Mutations in a minibinder designed against the methyltransferase CheR

The target was the chemotaxis protein methyltransferase CheR from Burkholderiales, possibly a single domain of it. Its site comprised a helical face, acidic at one end and hydrophobic at the other, and a neighbouring loop leading into another helix.

Target sequence: MGVEGMQAQAAGDLVVLVVDDNVDAADSLRCLLELLGCTAVTAYDGPSAVQLAAQARVQLAIIDLDLPGFDGCEVLRRLKSDASLAPERAVCLTGQGRSADRQRCLNAGFDEFWSKPLKMTDLSRALVSSQEAMRARLGQRGAVVLDADATERAR

Starting binder, 89 residues: MSERLEKIREVLKRLLKQVERSRDKGESVDDYIGQAFQYIYVLVKDPKDRKEFLDELKEKFKSLGISEERIKFAEKMDEEEYRELIRGR

Predicted structure:
Amino acid sequence: MGVEGMQAQAAGDLVVLVVDDNVDAADSLRCLLELLGCTAVTAYDGPSAVQLAAQARVQLAIIDLDLPGFDGCEVLRRLKSDASLAPERAVCLTGQGRSADRQRCLNAGFDEFWSKPLKMTDLSRALVSSQEAMRARLGQRGAVVLDADATERAR
Amino acid sequence: MSERLEKIREVLKRLLKQVERSRDKGESVDDYIGQAFQYIYVLVKDPKDRKEFLDELKEKFKSLGISEERIKFAEKMDEEEYRELIRGR
């Protein structure tokens, strides 16, 4: 059920934060996520990313390491310092891919480290993981309320 | 569907700008070419529409000066990767 199943299931349930100072990269990823059924918000620098996270509960954050102002690791640290801002899952995306950068991202609390350009297999895995985590959270809170999305995703 | 296809064309336009920028900076464009093909495979399900988008994309890459050999290689690799993706994980 890879990406095709995600397209049918992910409609509007996930909020994804994209942070990248390359506007075409950020906007193309936003549009891709929207076509896959997610709600996507984009920021082009660190401070804007923190402001956007305060406006919505973010399930997945995809954050470029190299940003103007403070870098992607600092963005995540600030998001995690406030439980209301912290994304459920965070991915570092960078063009360099050096092992020191990977360790720095892991120490900052990123769940994954991806090299640019984004690969659909990595994105699909992260979206599925975020959807599964959200579904489990709803189940723990008595998902009788609205597990309709889970049943419809079975198609 | 016309509305969805128009949004897909806008995504591809932005990806082409990224390829053009990388070319102009003397950076490798290969991974960005692959990314554009991956987007088409994921976003366009109808085989006829998909072929039209793929053909259009290849012509745009040629107009940017990218060799046909490099384009064919990237397309073949990304088609194989997409088939692995839909087979599950």

At the outset, binder helix 1 lay along target residues Asp24 to Leu35, while helix 2 met target Leu32, Leu35, Pro117 and Met120. All structures and changes in binding came from computation, not experiment. Every mutation was made in the binder, and each mutant was compared with the parent sequence, the best design up to that point.

1. Val11Leu + Tyr32Phe + Leu43Gln altered residues that touched target Cys31, Pro117, and Leu32 and Leu35, respectively. Predicted affinity was far lower. The mutant could not be placed reliably on the target. A polar glutamine facing target leucines was a plausible cause, although the mutations were not separated.

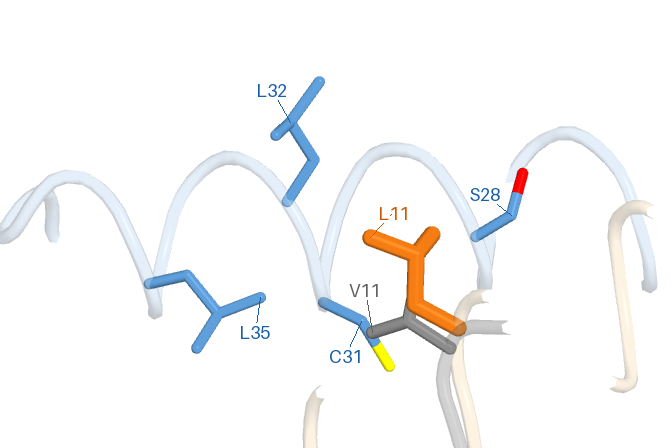
Val11Leu near target Ser28, Cys31, Leu32 and Leu35, with the old side chain gray, the new one orange and target residues blue. Throughout, dashed lines are the polar contacts of just the one model drawn; the text counts only contacts that most of the models share.

2. Asp31Glu + Glu81Arg changed a helix 2 residue resting against target Pro117 and a helix 4 residue with no consistent contact. The pair was predicted to diminish binding. Glu31 still met Pro117 and Arg81 stayed clear of the target. In helix 1, binder Lys7 lost target Cys31, and binder Gln18 lost target Ala25 and its hydrogen bond to Ser28. Why these distant contacts changed was unclear.

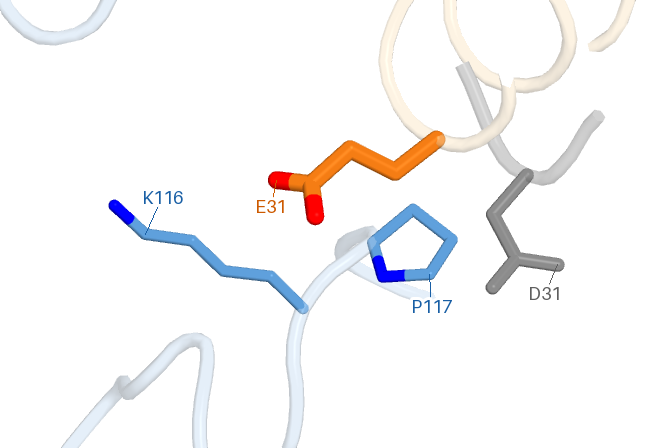
Asp31Glu beside target Lys116 and Pro117.

3. Arg14Tyr replaced a helix 1 arginine that formed salt bridges with target Asp24 and Asp27 and touched Ser28. The mutation was predicted to be advantageous, and it entered the parent sequence. Tyr14 lay against target Asp24, Ala25 and Ser28, while binder Lys7, Lys17 and Gln18 gave up some contacts. A rigid ring covering small side chains may have been worth more than exposed salt bridges, which compete with water.

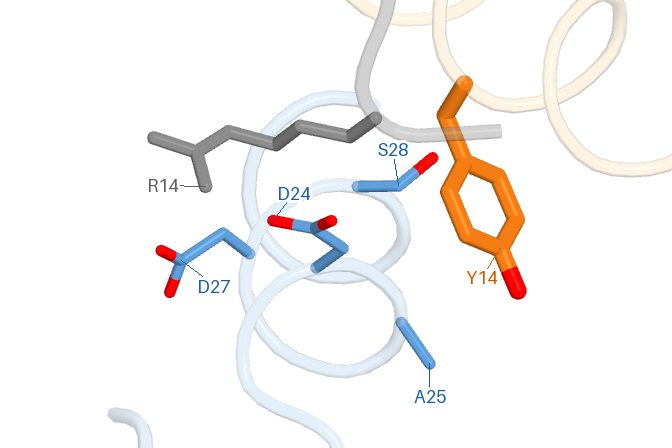
Arg14Tyr with target Asp24, Ala25, Asp27 and Ser28.

4. Gln18Ile changed a helix 1 residue that no longer engaged the target consistently. Predicted affinity was lower. Ile18 reached target Asp24 and Ala25, but the binder moved, and its Tyr14 exchanged Ala25 for Asp27. The isoleucine may have competed with the tyrosine for the same surface.

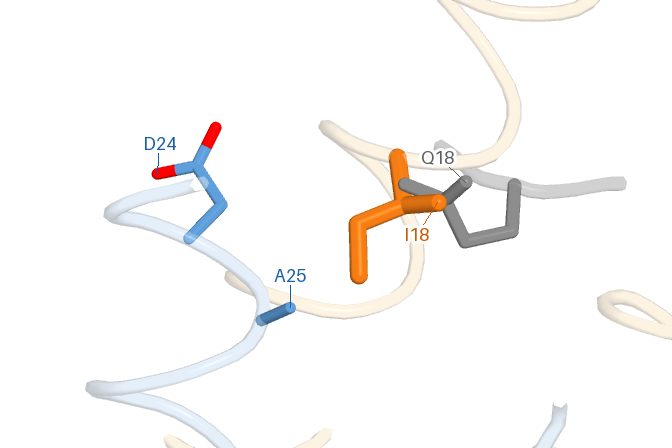
Gln18Ile with target Asp24 and Ala25.

5. Arg4Tyr replaced an arginine, early in helix 1, that lay against target Leu35 and hydrogen-bonded to its backbone. This was predicted to be damaging. Tyr4 kept the contact but not the hydrogen bond, suggesting that the long, flexible donor mattered here.

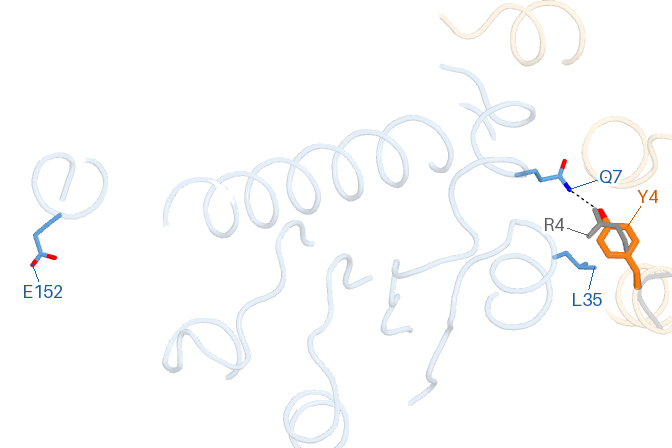
Arg4Tyr with target Gln7, Leu35 and Glu152.

6. Arg4Tyr + Gln35Leu + Tyr39Phe combined that mutation with changes in helix 2. Binder Gln35 had touched target Pro117 and hydrogen-bonded to the Leu118 backbone, and Tyr39 had bridged target Leu32 and Met120. The combination was predicted to diminish binding. Both backbone hydrogen bonds disappeared and the binder shifted. Its new Leu35 met target Met120, Phe39 met target Leu32 and Leu35, and Leu43 lost target Leu32. Arg4Tyr alone might have accounted for the decline.

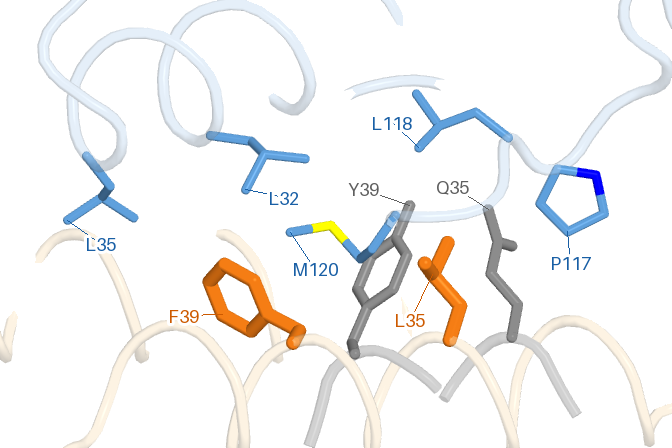
Tyr39Phe and Gln35Leu with target Leu32, Leu35, Pro117, Leu118 and Met120.

7. Arg4Tyr + Leu85Trp + Arg89Gln paired the same helix 1 mutation with changes near the C terminus, where Leu85 touched target Met120 and Thr121 and Arg89 had no regular partner. Predicted affinity was lower. Trp85 contacted target Gly2, Thr121 and Ser124, and Gln89 grazed target Met1. Tyr4 hydrogen-bonded to target Gln7 instead of the Leu35 backbone. Its known penalty left the other mutations difficult to judge.

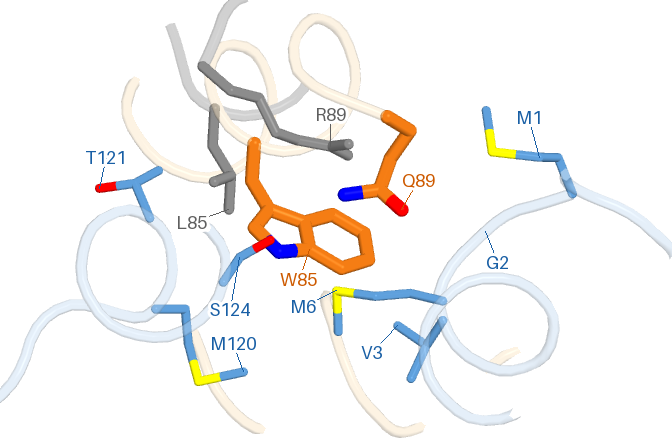
Leu85Trp and Arg89Gln with target Met1, Gly2, Met120, Thr121 and Ser124.

8. Met1Gln + Arg4Leu + Ile86Met changed the arginine bonded to target Leu35, along with residues lacking stable contacts. The set was predicted to be damaging. In a shifted complex, Leu4 only brushed target Leu35, Met86 skimmed target Glu4, and Gln1 remained free. Loss of the arginine's hydrogen bond was again a likely contributor.

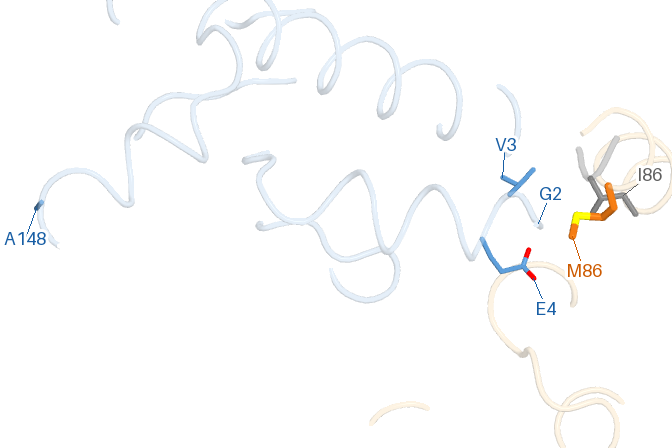
Ile86Met near target Gly2, Val3, Glu4 and Ala148.

9. Met1Val + Leu43Asn altered the free N terminus and a helix 2 leucine nestled among target Leu32, Leu35 and Leu36. Predicted affinity was much lower, and no dependable binding arrangement emerged. As in mutant 1, an amide had replaced Leu43. Burying a polar group among leucines is costly, which probably explained both results.

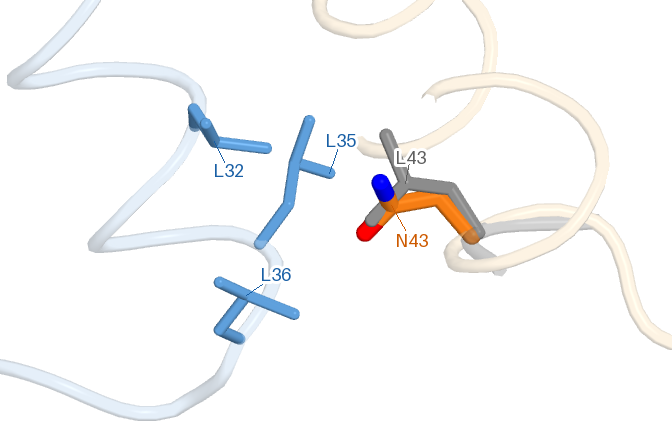
Leu43Asn, overlaid on the parent complex, with target Leu32, Leu35 and Leu36.

10. Val11Leu + Val42Phe enlarged the valines touching target Cys31 and Met120, respectively. The pair was predicted to boost binding and was carried forward. Leu11 reached target Ser28, Cys31 and Leu32, and Phe42 lay against Met120. As the binder resettled, its Lys7 lost a salt bridge to target Glu34 and its Leu85 drew back from Thr121. Fuller hydrophobic packing probably outweighed these losses, though neither mutation was tested alone. The result also argued against Val11Leu as the cause of mutant 1's decline.

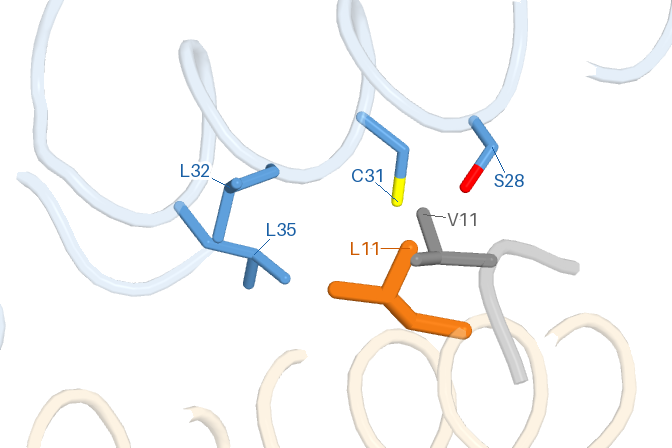
Val11Leu with target Ser28, Cys31, Leu32 and Leu35.

11. Arg4Met + Leu11Tyr + Arg89Met replaced the hydrogen-bond donor to target Leu35, the leucine spanning target Ser28, Cys31 and Leu32, and the unengaged last residue. This mutant was predicted to be highly damaging. The binder moved, Tyr11 retained only target Ser28, and Met4 touched target Leu35 without bonding to it. Met89 made only faint contacts. Tyrosine may have been too bulky for the space that leucine filled.

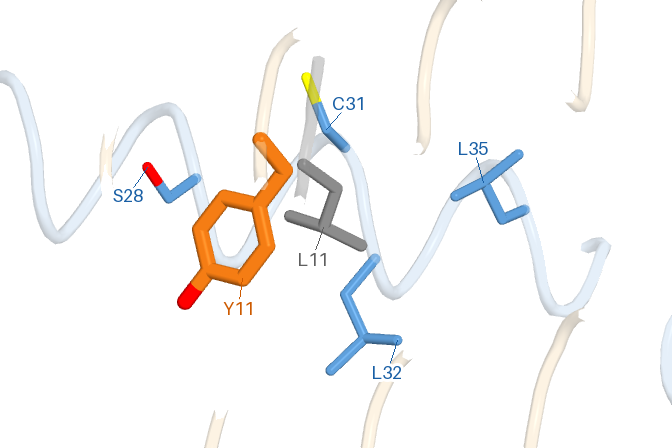
Leu11Tyr with target Ser28, Cys31, Leu32 and Leu35.

12. Leu11His + Gln35Met + Tyr39Met changed the same leucine, the glutamine bonded to the target Leu118 backbone, and the tyrosine between target Leu32 and Met120. Together they were predicted to diminish binding severely. In the displaced binder, His11 kept only target Ser28, Met35 touched Leu118 and Met120 without a hydrogen bond, and Met39 scarcely reached Met120. Positions 11 and 39 had both let go of target Leu32, probably weakening the hydrophobic centre.

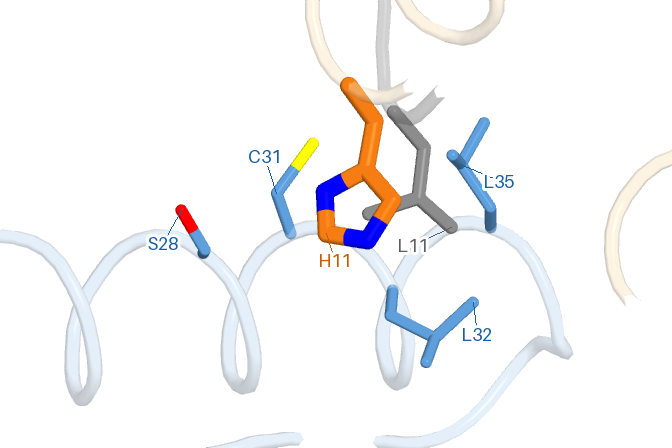
Leu11His with target Ser28, Cys31, Leu32 and Leu35.

13. Arg4Phe + Ile8Val altered helix 1 residues that both lay against target Leu35. Predicted affinity was lower. Both kept that contact, and Phe4 also met target Thr151, Glu152 and Arg155. However, the backbone hydrogen bond was gone, and as the binder shifted, its Tyr32 lost target Pro117 and its Leu43 lost target Leu35. Contacts with the target's C terminus apparently did not compensate.

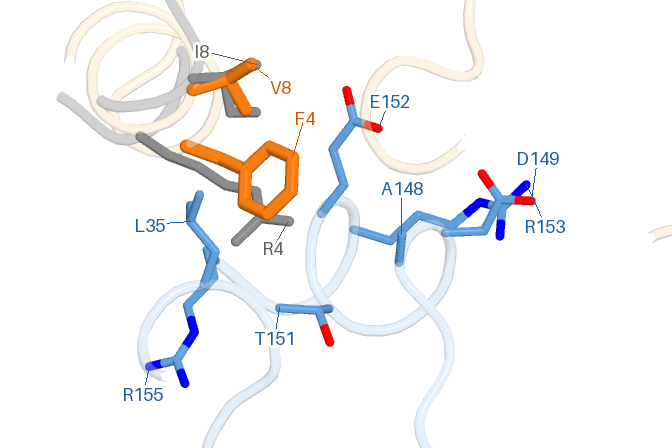
Arg4Phe and Ile8Val with target Leu35, Thr151, Glu152 and Arg155.

14. Leu11Phe + Tyr39Leu exchanged aliphatic and aromatic character at positions that both touched target Leu32. A large drop in affinity was predicted. The binder shifted, Phe11 kept target Ser28 and Leu32 but lost Cys31, and Leu39 only grazed Leu32 and Met120. Binder Leu43 also lost target Leu32. Side-chain shape therefore seemed to matter as well as hydrophobicity.

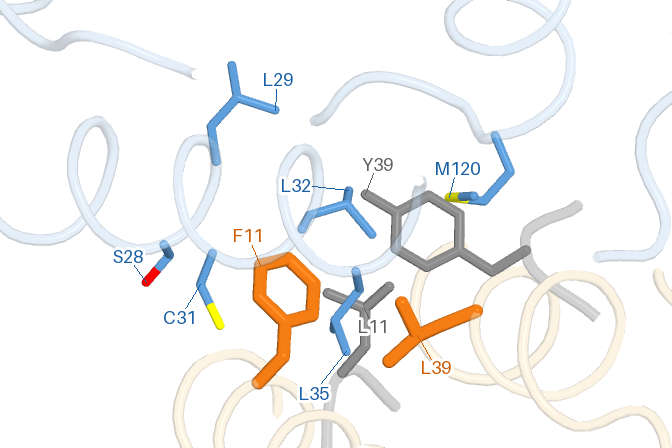
Leu11Phe and Tyr39Leu with target Ser28, Cys31, Leu32, Leu35 and Met120.

15. Tyr14Phe + Phe42Tyr + Arg89Tyr changed the ring covering target Asp24, Ala25 and Ser28, the ring on Met120, and the free C terminus. The combination was predicted to be damaging. Phe14 moved to target Asp27, Ser28 and Cys31, Tyr42 touched Leu36 and Met120, and Tyr89 found no partner. Binder Leu43 lost target Leu36, and binder Glu81 lost Thr121. Removing a hydroxyl from polar surroundings or adding one to nonpolar surroundings could each have contributed.

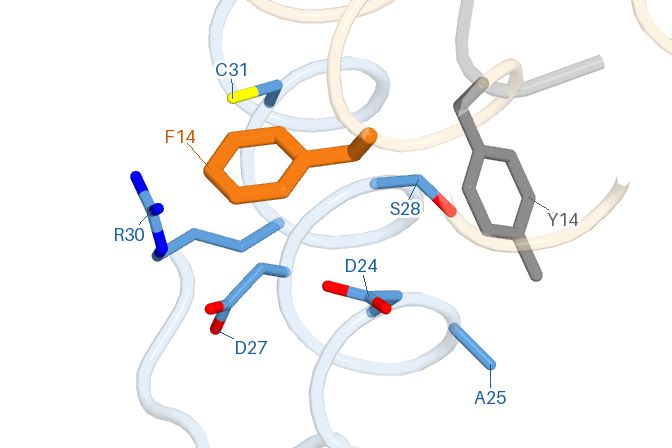
Tyr14Phe with target Asp24, Ala25, Asp27, Ser28 and Cys31.

16. Gln35Asn shortened the helix 2 side chain that touched target Pro117 and hydrogen-bonded to the Leu118 backbone. It was predicted to be tolerated, with affinity essentially unchanged, and the parent sequence was retained. Asn35 kept the hydrogen bond but lost Pro117, suggesting that this proline contact contributed little.

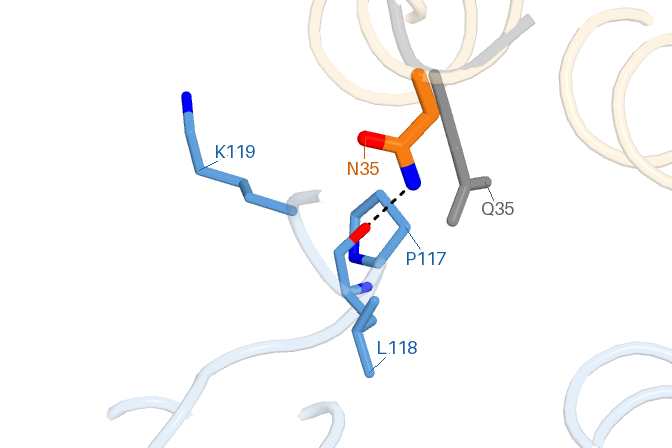
Gln35Asn with target Pro117, Leu118 and Lys119.

17. Gln35Thr + Leu85Trp + Arg89Gln changed the same glutamine, a leucine now only brushing target Thr121, and the unengaged terminal arginine. Predicted affinity was higher, and this mutant became the parent sequence. Thr35 touched target Pro117, Trp85 covered Thr121 and Ser124, and Gln89 stayed free. The binder resettled so that its Tyr39 took over the hydrogen bond to target Leu118, its Phe42 reached Thr121 and its Leu43 reached Met120. The smaller threonine may have let helix 2 approach more closely while tryptophan extended the interface, but their contributions were not separated.

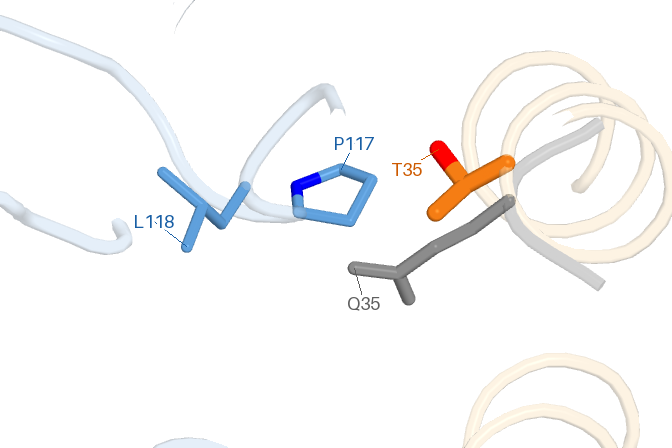
Gln35Thr with target Pro117 and Leu118.

18. Arg4Ile + Tyr32Asn replaced the arginine bonded to target Leu35 and a tyrosine resting on target Pro117. The pair was predicted to diminish binding. Ile4 touched target Met1 instead, and Asn32 made no lasting contact. The binder moved, its Thr35 left Pro117, and its Tyr39 lost the bond to target Leu118. Both edges of the interface appeared to have loosened.

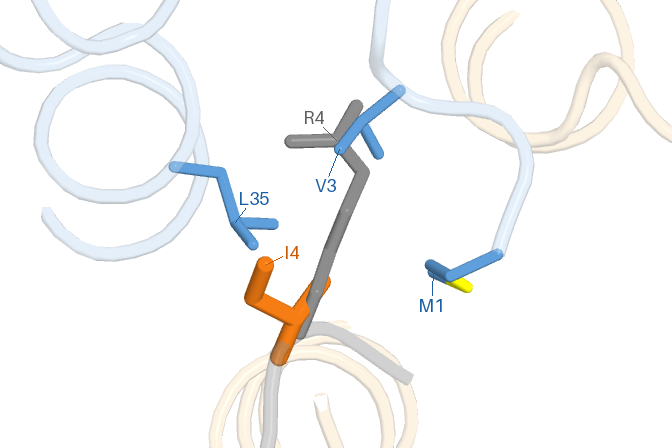
Arg4Ile, with the parent binder overlaid on the mutant complex, near target Met1, Val3 and Leu35.

The best design was mutant 17, carrying Val11Leu + Arg14Tyr + Gln35Thr + Val42Phe + Leu85Trp + Arg89Gln. Its interface was modelled with confidence, and its predicted affinity was far higher than that of the starting binder.

Final sequence: MSERLEKIRELLKYLLKQVERSRDKGESVDDYIGTAFQYIYFLVKDPKDRKEFLDELKEKFKSLGISEERIKFAEKMDEEEYREWIRGQ

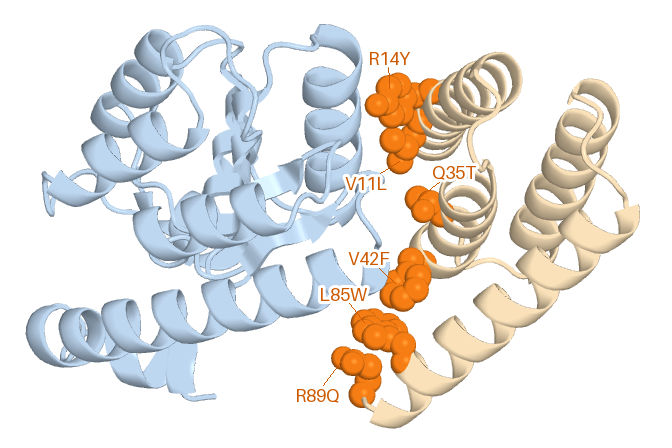
The final complex, with the target pale blue, the binder pale orange and side chains differing from the start as orange spheres.

Overall, the predictions favored close nonpolar coverage of target Leu32, Leu35 and Met120, supplied by binder Ile8, Leu11, Tyr39, Phe42 and Leu43. Around this centre, they favored tyrosine over arginine at binder position 14, facing target Asp24, Ala25 and Ser28. They also favored hydrogen bonds to the target backbone, made in the final design by binder Arg4 to Leu35, Tyr39 to Leu118 and Gln38 to Met120. Binder Asp31, Tyr32 and the small Thr35 surrounded target Pro117, while Glu81 and the broad Trp85 engaged the helix bearing target Thr121 and Ser124.

The predictions disfavored mutants with a polar amide at binder position 43, a ring at 11, an aliphatic side chain at 18 or 39, or any tested replacement for Arg4. Most of these were seen only in combination, so individual assignments remained inferences. Added contacts with the target's termini never accompanied a predicted gain; the favored designs built on the central patch and its rim.